# Substitutions in a minibinder against a hemerythrin-like protein

The target was a hemerythrin-like domain-containing protein from Gallionellaceae.

Target sequence: MALHVQAIRNLAPEDYLLIEEEHLRLHRFLENLRSTCRNLNNQQNCQSCPREQLGTCRGRLASFFLNIIDISFNHFTHEESVMLRQGSVTEEHEDFRTHQQAHREILHALDTIISECASLDAQGKTAEAYRQLYRRLSEMFNEHDRLFDNPFIQSTKPLEQ

Starting binder sequence: MSKMERIRRGLRKEVRAVLRRYRGDDDDDDDEDLEGIDFPEELAPPIVSIIKIALKKMIEALA

In silico complex, binder last:
Amino acid sequence: MALHVQAIRNLAPEDYLLIEEEHLRLHRFLENLRSTCRNLNNQQNCQSCPREQLGTCRGRLASFFLNIIDISFNHFTHEESVMLRQGSVTEEHEDFRTHQQAHREILHALDTIISECASLDAQGKTAEAYRQLYRRLSEMFNEHDRLFDNPFIQSTKPLEQ
Amino acid sequence: MSKMERIRRGLRKEVRAVLRRYRGDDDDDDDEDLEGIDFPEELAPPIVSIIKIALKKMIEALA
């Protein structure tokens, strides 16, 4: 296996557990998002939903926007702090800067996604807003995990003989 | 406190202020957890506006 990231050895156990909890929080967020709109997978619009359910879905959508920002900010800040605290990289190191830039790109993508989903919701297309939000967040974070987070976590584990 | 954390705290404070105004000025120092809350649907536009402003500030702080 080629080394994908700067080798960072001996990640503190509490940081490893906190990073795992942040990933679990993201998974639970995505599951809650997926399960909220009953038309997520059937392509039907909101006309099939009771008026009260639509009101709940619209209010909860704003909560999902707020929560994804909080989850992302906490995870990015913690992960970057861990990289620097272990002393294996500095702020000038290319691997750190590339990872940090990926986090900035996710924040830009969140801005676009939230704007477009909020616009759909304002047009009465709340089910489509949920579909777009779920699909785009899942794709974005799965790709980030594949390219950055999974290689980082793997590089901090003891080598097996 | 970092500039990013100040922005995050400001975001939560503004969202709580919108809720307080809607509820008719219930106790305003409630440490209500915002993570699981269902906002009244009429509050979604102002809350989205607050979120967008905070997100732009976060992006600028990283530039």

All structures and binding outcomes described here were predicted by computation, and none was measured in an experiment.

1. Changing isoleucine 59 to serine, in the binder's second helix, had a neutral predicted effect. Ile59 had rested against the target's Leu107 and His108, whereas serine formed a hydrogen bond to His108. The binder's Leu62 also gained contact with Leu107, so the new interactions may have offset the lost nonpolar surface. The starting design was retained.

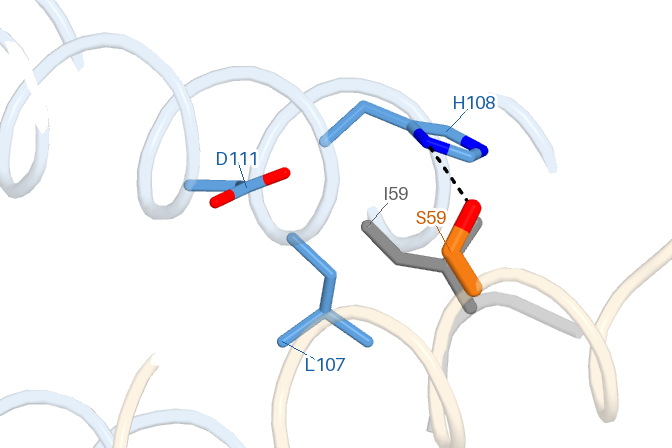
Isoleucine 59 to serine near the target's Leu107, His108 and Asp111, with the old side chain gray, the new one orange and target residues blue. Only one of the repeated predictions is pictured each time, with dashes for its possible hydrogen bonds; only those that persist from model to model count as bonds in the text.

2. For glutamate 41 to glycine, also in the second helix, the predicted effect was neutral. Glutamate had formed a salt bridge with the target's Arg51 and touched Gly55, while glycine made no persistent contact. Elsewhere, the binder's Met4 and Arg8 reached the target's Thr77 and Asn74, respectively. The salt bridge appeared dispensable, and the substitution was not kept.

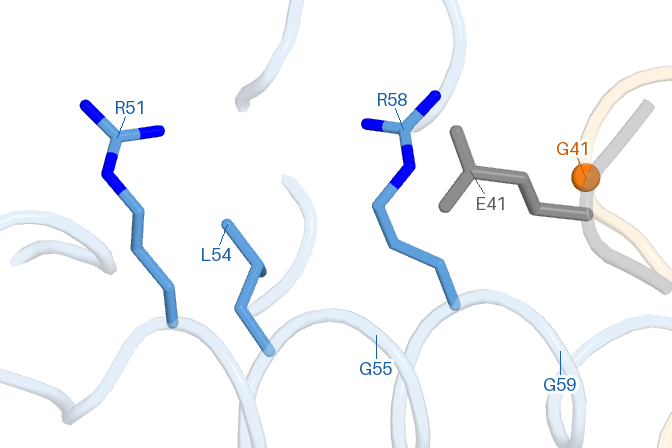
Glutamate 41 to glycine, with the target's Arg51, Gly55 and Arg58.

3. Substitution of lysine 52 to leucine in the second helix had a positive predicted effect. Lysine had made a salt bridge with the target's Asp111 and a hydrogen bond to Ser115. Leucine gave up both, but stayed against Ser115 and added contact with Ile114. Covering this nonpolar side chain was probably worth more than the polar interactions, for which water competes. This variant became the best design so far.

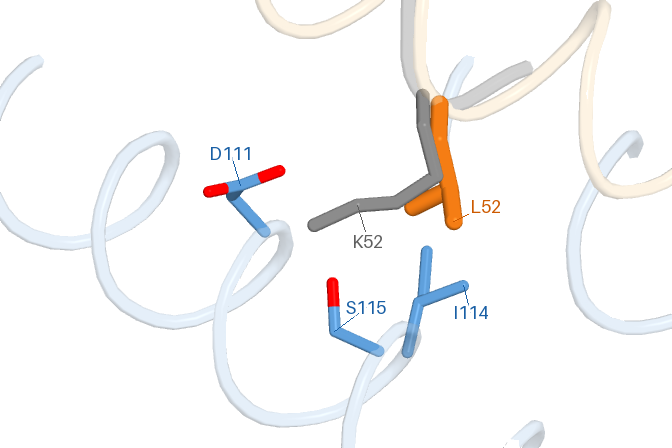
Lysine 52 to leucine beside the target's Asp111, Ile114 and Ser115.

4. The predicted effect of glutamate 41 to aspartate was negative. In the best design so far, Glu41 paired with the target's Arg51 and Arg58 and touched Gly55; the shorter aspartate kept only Arg58. Those losses alone did not explain the result, since glycine had been tolerated. Aspartate may have held its charge in a less favorable place, and it was discarded.

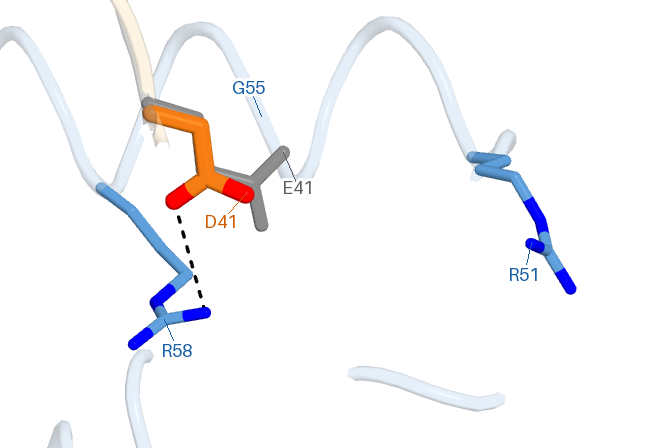
Glutamate 41 to aspartate, with the target's Arg51, Gly55 and Arg58.

5. Changing phenylalanine 39 to threonine, in the loop between the binder's helices, had a strongly negative predicted effect. The ring had lain across the target's Gly59, Ala62 and Ser63. Threonine still touched Gly59 and formed a hydrogen bond to Ser63, but no longer reached Ala62. Such small residues leave a shallow surface that a broad ring can cover, and a hydrogen bond was apparently a poor replacement. Phe39 was retained.

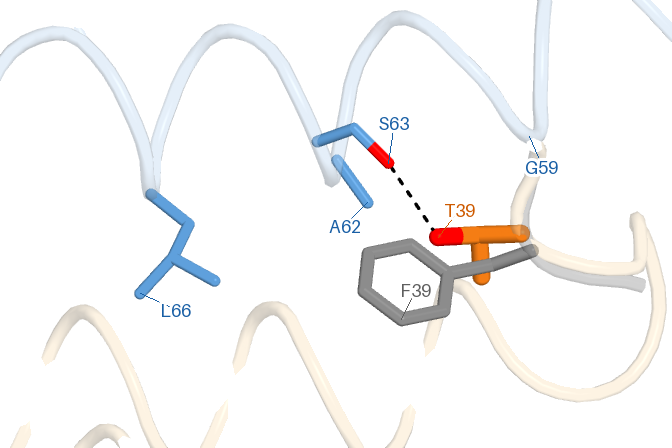
Phenylalanine 39 to threonine near the target's Gly59, Ala62 and Ser63.

6. With arginine 8 to histidine, in the binder's first helix, the predicted effect was positive. A salt bridge to the target's Asp70 gave way to a hydrogen bond and close contact with the same residue, while contact with Phe73 persisted. The binder's Glu5 also reached Phe73, although Leu62 lost a backbone hydrogen bond to the target's Arg104. A compact, rigid ring may have suited these neighboring acidic and aromatic residues better than flexible arginine. His8 joined Leu52 in the best design so far.

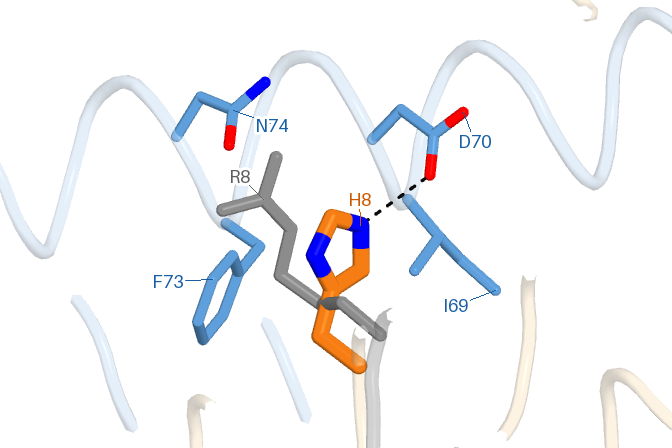
Arginine 8 to histidine beside the target's Asp70 and Phe73.

7. In the binder's loop, aspartate 38 to valine was predicted to be neutral. Valine replaced a salt bridge to the target's Arg60 with simple contact against that residue. The binder's Glu35 gained a backbone hydrogen bond to the target's Asn67, and Glu41 lost its pairing with Arg51. The charge at position 38 seemed to add little, and the substitution was not adopted.

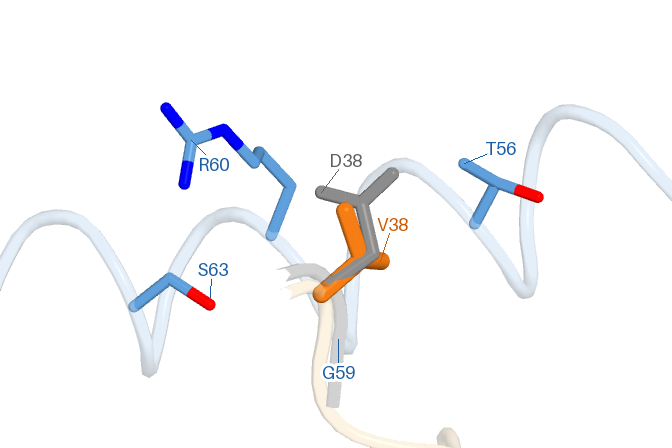
Aspartate 38 to valine, with the target's Thr56, Arg60 and Ser63.

8. Two substitutions, valine 15 to isoleucine in the first helix and alanine 44 to valine in the second, together had a positive predicted effect. Ile15 preserved contact with the target's Leu66. Ala44 had only grazed the target's Arg58 and Ala62, whereas valine sat firmly against Ala62. The binder's Leu55 and Leu62 also gained the target's Leu107 and His103, respectively. The larger nonpolar side chains plausibly tightened the fit, although their contributions could not be separated. Both were carried into the best design so far.

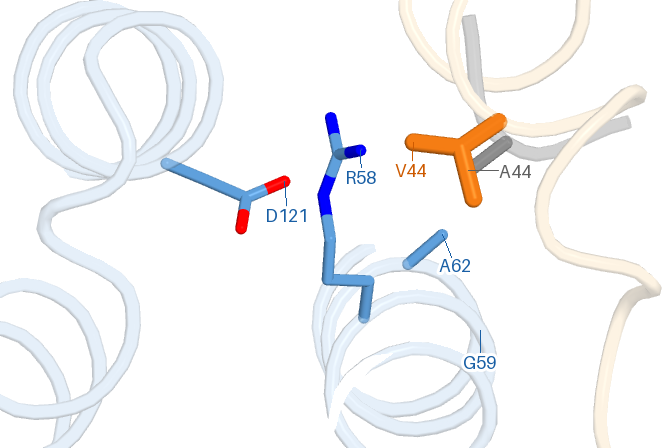
Alanine 44 to valine near the target's Arg58 and Ala62.

9. Combining leucine 11 to tyrosine in the first helix with isoleucine 47 to glutamate in the second gave a strongly negative predicted effect. Leu11 had contacted the target's Leu66, and Ile47 had lain at the margin of Ala62. The variant could not be placed reliably on the target, so its new contacts were unknown. Crowding by tyrosine or a charge in nonpolar surroundings could have been responsible. Neither substitution was kept.

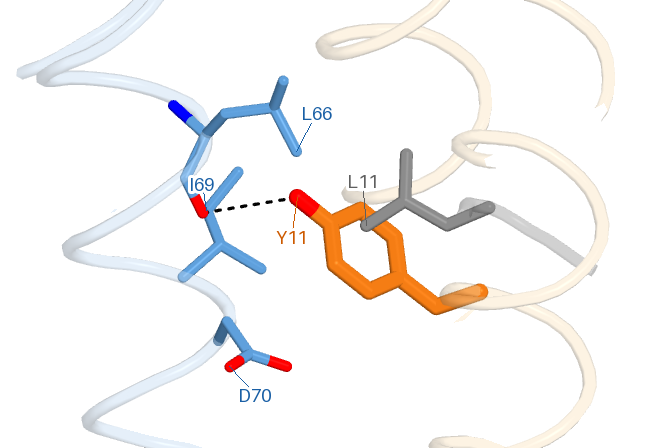
Leucine 11 to tyrosine, with the target's Leu66, Ile69 and Asp70.

10. The loop substitution aspartate 38 to asparagine had a neutral predicted effect. The uncharged amide stayed against the target's Arg60 without the salt bridge. As with valine, this suggested that the ion pair was not needed. Asp38 remained in place.

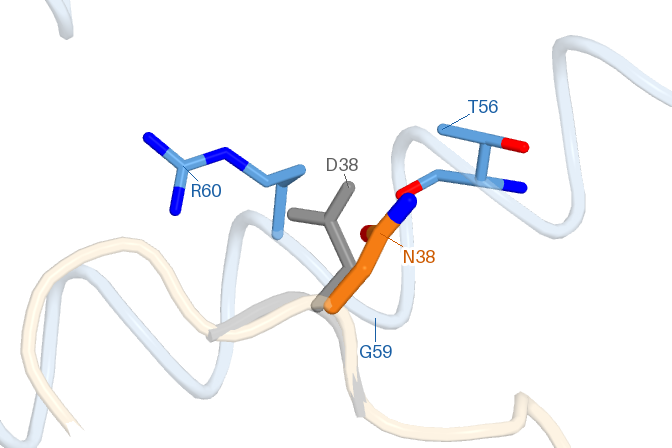
Aspartate 38 to asparagine near the target's Thr56, Gly59 and Arg60.

11. A neutral effect was predicted for arginine 12 to tyrosine in the first helix. Arginine's salt bridge to the target's Asp70 was replaced by ring contacts with Asp70 and Leu66. The added coverage may have balanced the lost charge pairing, and the best design so far was unchanged.

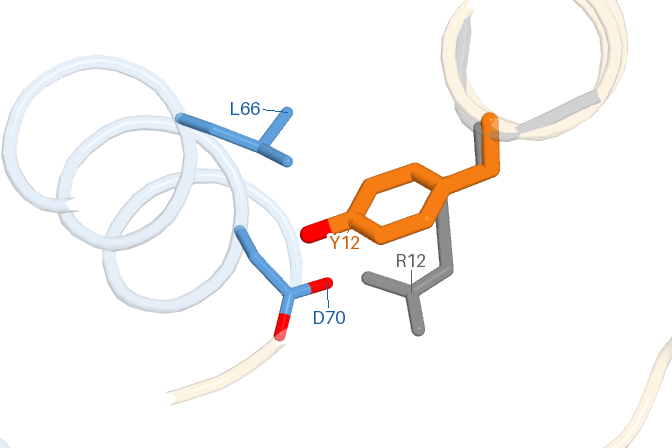
Arginine 12 to tyrosine beside the target's Leu66 and Asp70.

12. Changing isoleucine 51 to methionine in the second helix was also neutral in the prediction. Methionine kept the contacts with the target's Phe65 and Leu66 and extended to Ile69. However, the binder's Met58 lost Ile69, and Leu55 lost the target's Leu107. Nonpolar contact thus appeared to be redistributed rather than increased, and Ile51 was retained.

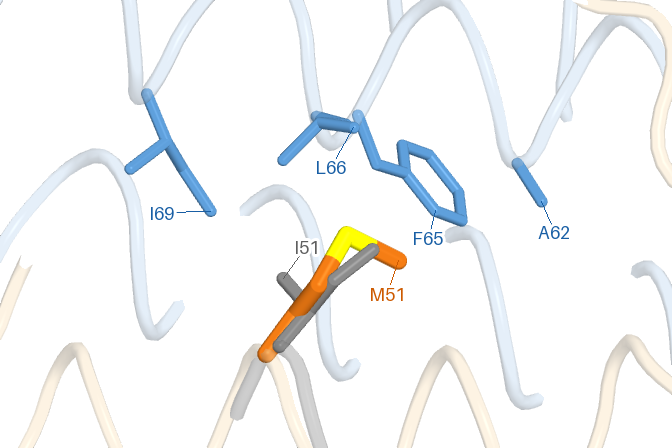
Isoleucine 51 to methionine, with the target's Phe65, Leu66 and Ile69.

13. For valine 48 to alanine, in the second helix, the predicted effect was negative. Valine had sat against the target's Phe65, whereas alanine only brushed Phe65 and Ala118. The binder's Ile51 and Leu52 gained contact with the target's Ile69 and Asp111, while Glu41 and Leu62 loosened from Arg58 and His103. The smaller side chain probably left a gap beside the aromatic ring. The variant was discarded.

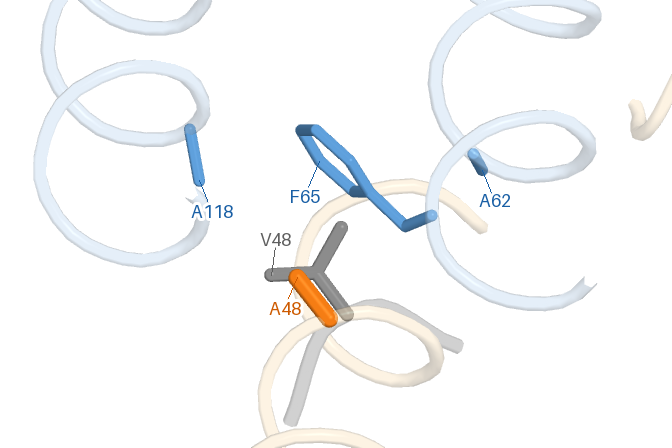
Valine 48 to alanine near the target's Ala62, Phe65 and Ala118.

14. Near the end of the second helix, leucine 62 to alanine had a neutral predicted effect. Leucine had touched the target's His103 and Arg104; alanine kept Arg104 and added a backbone hydrogen bond to it. The binder's Ile59 lost its interactions with Arg104, and Leu55 lost the target's Leu107. A large side chain seemed unnecessary at this edge of the interface, but the substitution offered no gain and was not kept.

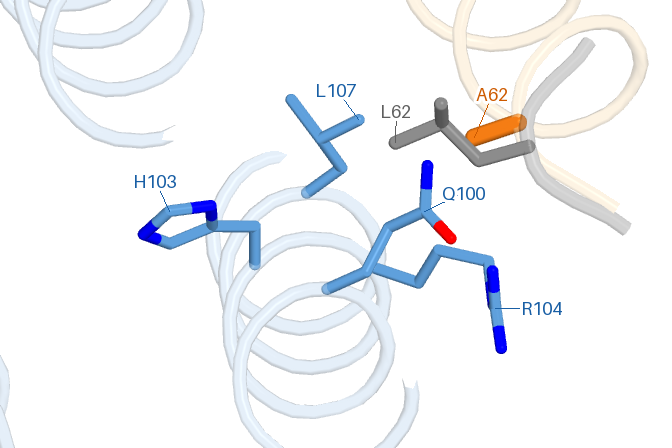
Leucine 62 to alanine, with the target's His103, Arg104 and Leu107.

15. Pairing isoleucine 37 to phenylalanine in the loop with valine 44 to alanine in the second helix produced a negative predicted effect. Position 37 kept its backbone hydrogen bond to the target's Ser63, while Ala44 returned to glancing contact with Arg58 and Ala62. This was consistent with a benefit from Val44, although a cost from the bulky Phe37 could not be excluded. Neither substitution was carried forward.

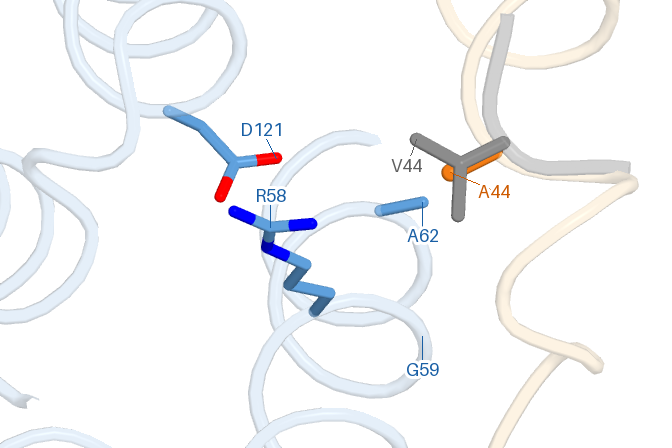
Valine 44 to alanine near the target's Arg58 and Ala62.

16. The predicted effect of histidine 8 to glutamine, in the first helix, was negative. Glutamine kept the hydrogen bond to the target's Asp70 and the contact with Phe73, and added a hydrogen bond to Asn74. However, the binder's Glu5 lost Phe73, Leu55 lost the target's Leu107, and the backbone hydrogen bond to Arg104 moved from Ile59 to Leu62. Histidine's advantage over both arginine and glutamine suggested that ring shape mattered more than additional polar bonding. His8 was retained.

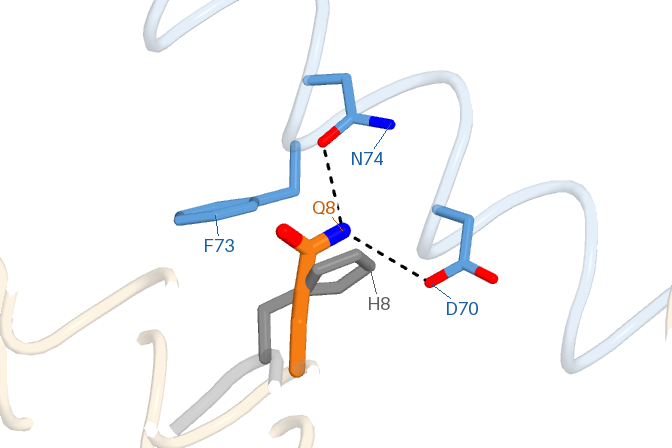
Histidine 8 to glutamine beside the target's Asp70, Phe73 and Asn74.

17. Changing glutamate 41 to methionine in the second helix gave a neutral predicted effect. Methionine stayed against the target's Gly55 and Arg58 without the salt bridge to Arg58. Together with the glycine result, this indicated that charge was optional here, leaving the cost of aspartate unexplained by the contacts. Glu41 was kept.

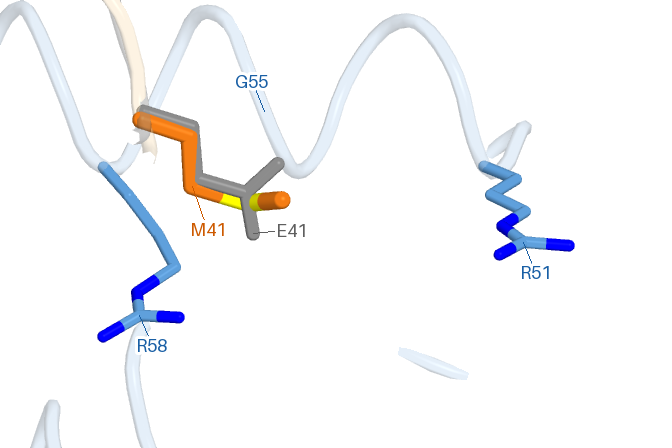
Glutamate 41 to methionine, with the target's Arg51, Gly55 and Arg58.

18. For glutamate 35 to aspartate, in the loop, the prediction was neutral. The shorter side chain lost the salt bridge to the target's Arg25 and made only faint contact with Arg25 and Asn67. This ion pair also appeared to contribute little, and the substitution was not adopted.

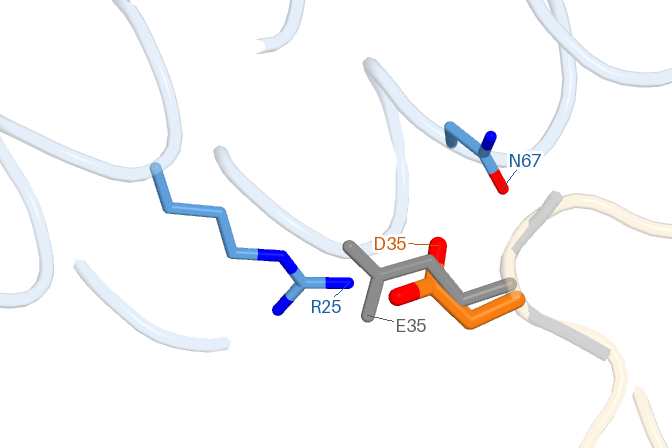
Glutamate 35 to aspartate near the target's Arg25 and Asn67.

The best design overall was variant 8, which carried arginine 8 to histidine, valine 15 to isoleucine, alanine 44 to valine and lysine 52 to leucine. It was predicted to bind far better than the starting design, and its interface was modelled with confidence.

Final binder sequence: MSKMERIHRGLRKEIRAVLRRYRGDDDDDDDEDLEGIDFPEELVPPIVSIILIALKKMIEALA

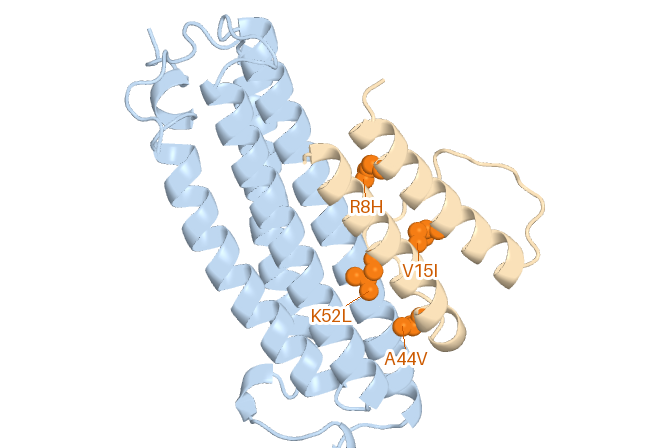
The final complex, with the target pale blue, the binder pale orange and the side chains that differ from the start shown as orange spheres.

Overall, the predictions favored close nonpolar coverage of the target's helices. The clearest preferences in the binder were for an aromatic ring at position 39 over the target's Gly59, Ala62 and Ser63, valine rather than alanine at 48 against Phe65, and leucine at 52 against Ile114. At position 8, histidine best suited the target's Asp70 and Phe73. The binder's Ile15 and Val44, against the target's Leu66 and Ala62, were favored as a pair. Leu11, Leu34, Ile51, Leu55 and Met58 of the binder completed the nonpolar surface over the target's Leu66, Ile69 and Leu110, although of these only position 51 was varied alone.

Salt bridges from binder positions 12, 35, 38 and 41 could each be given up with little predicted cost, and positions 59 and 62 tolerated small side chains. The predictions argued against shrinking Phe39 or Val48, placing glutamine at 8 or aspartate at 41, and combining Tyr11 with Glu47 or Phe37 with Ala44.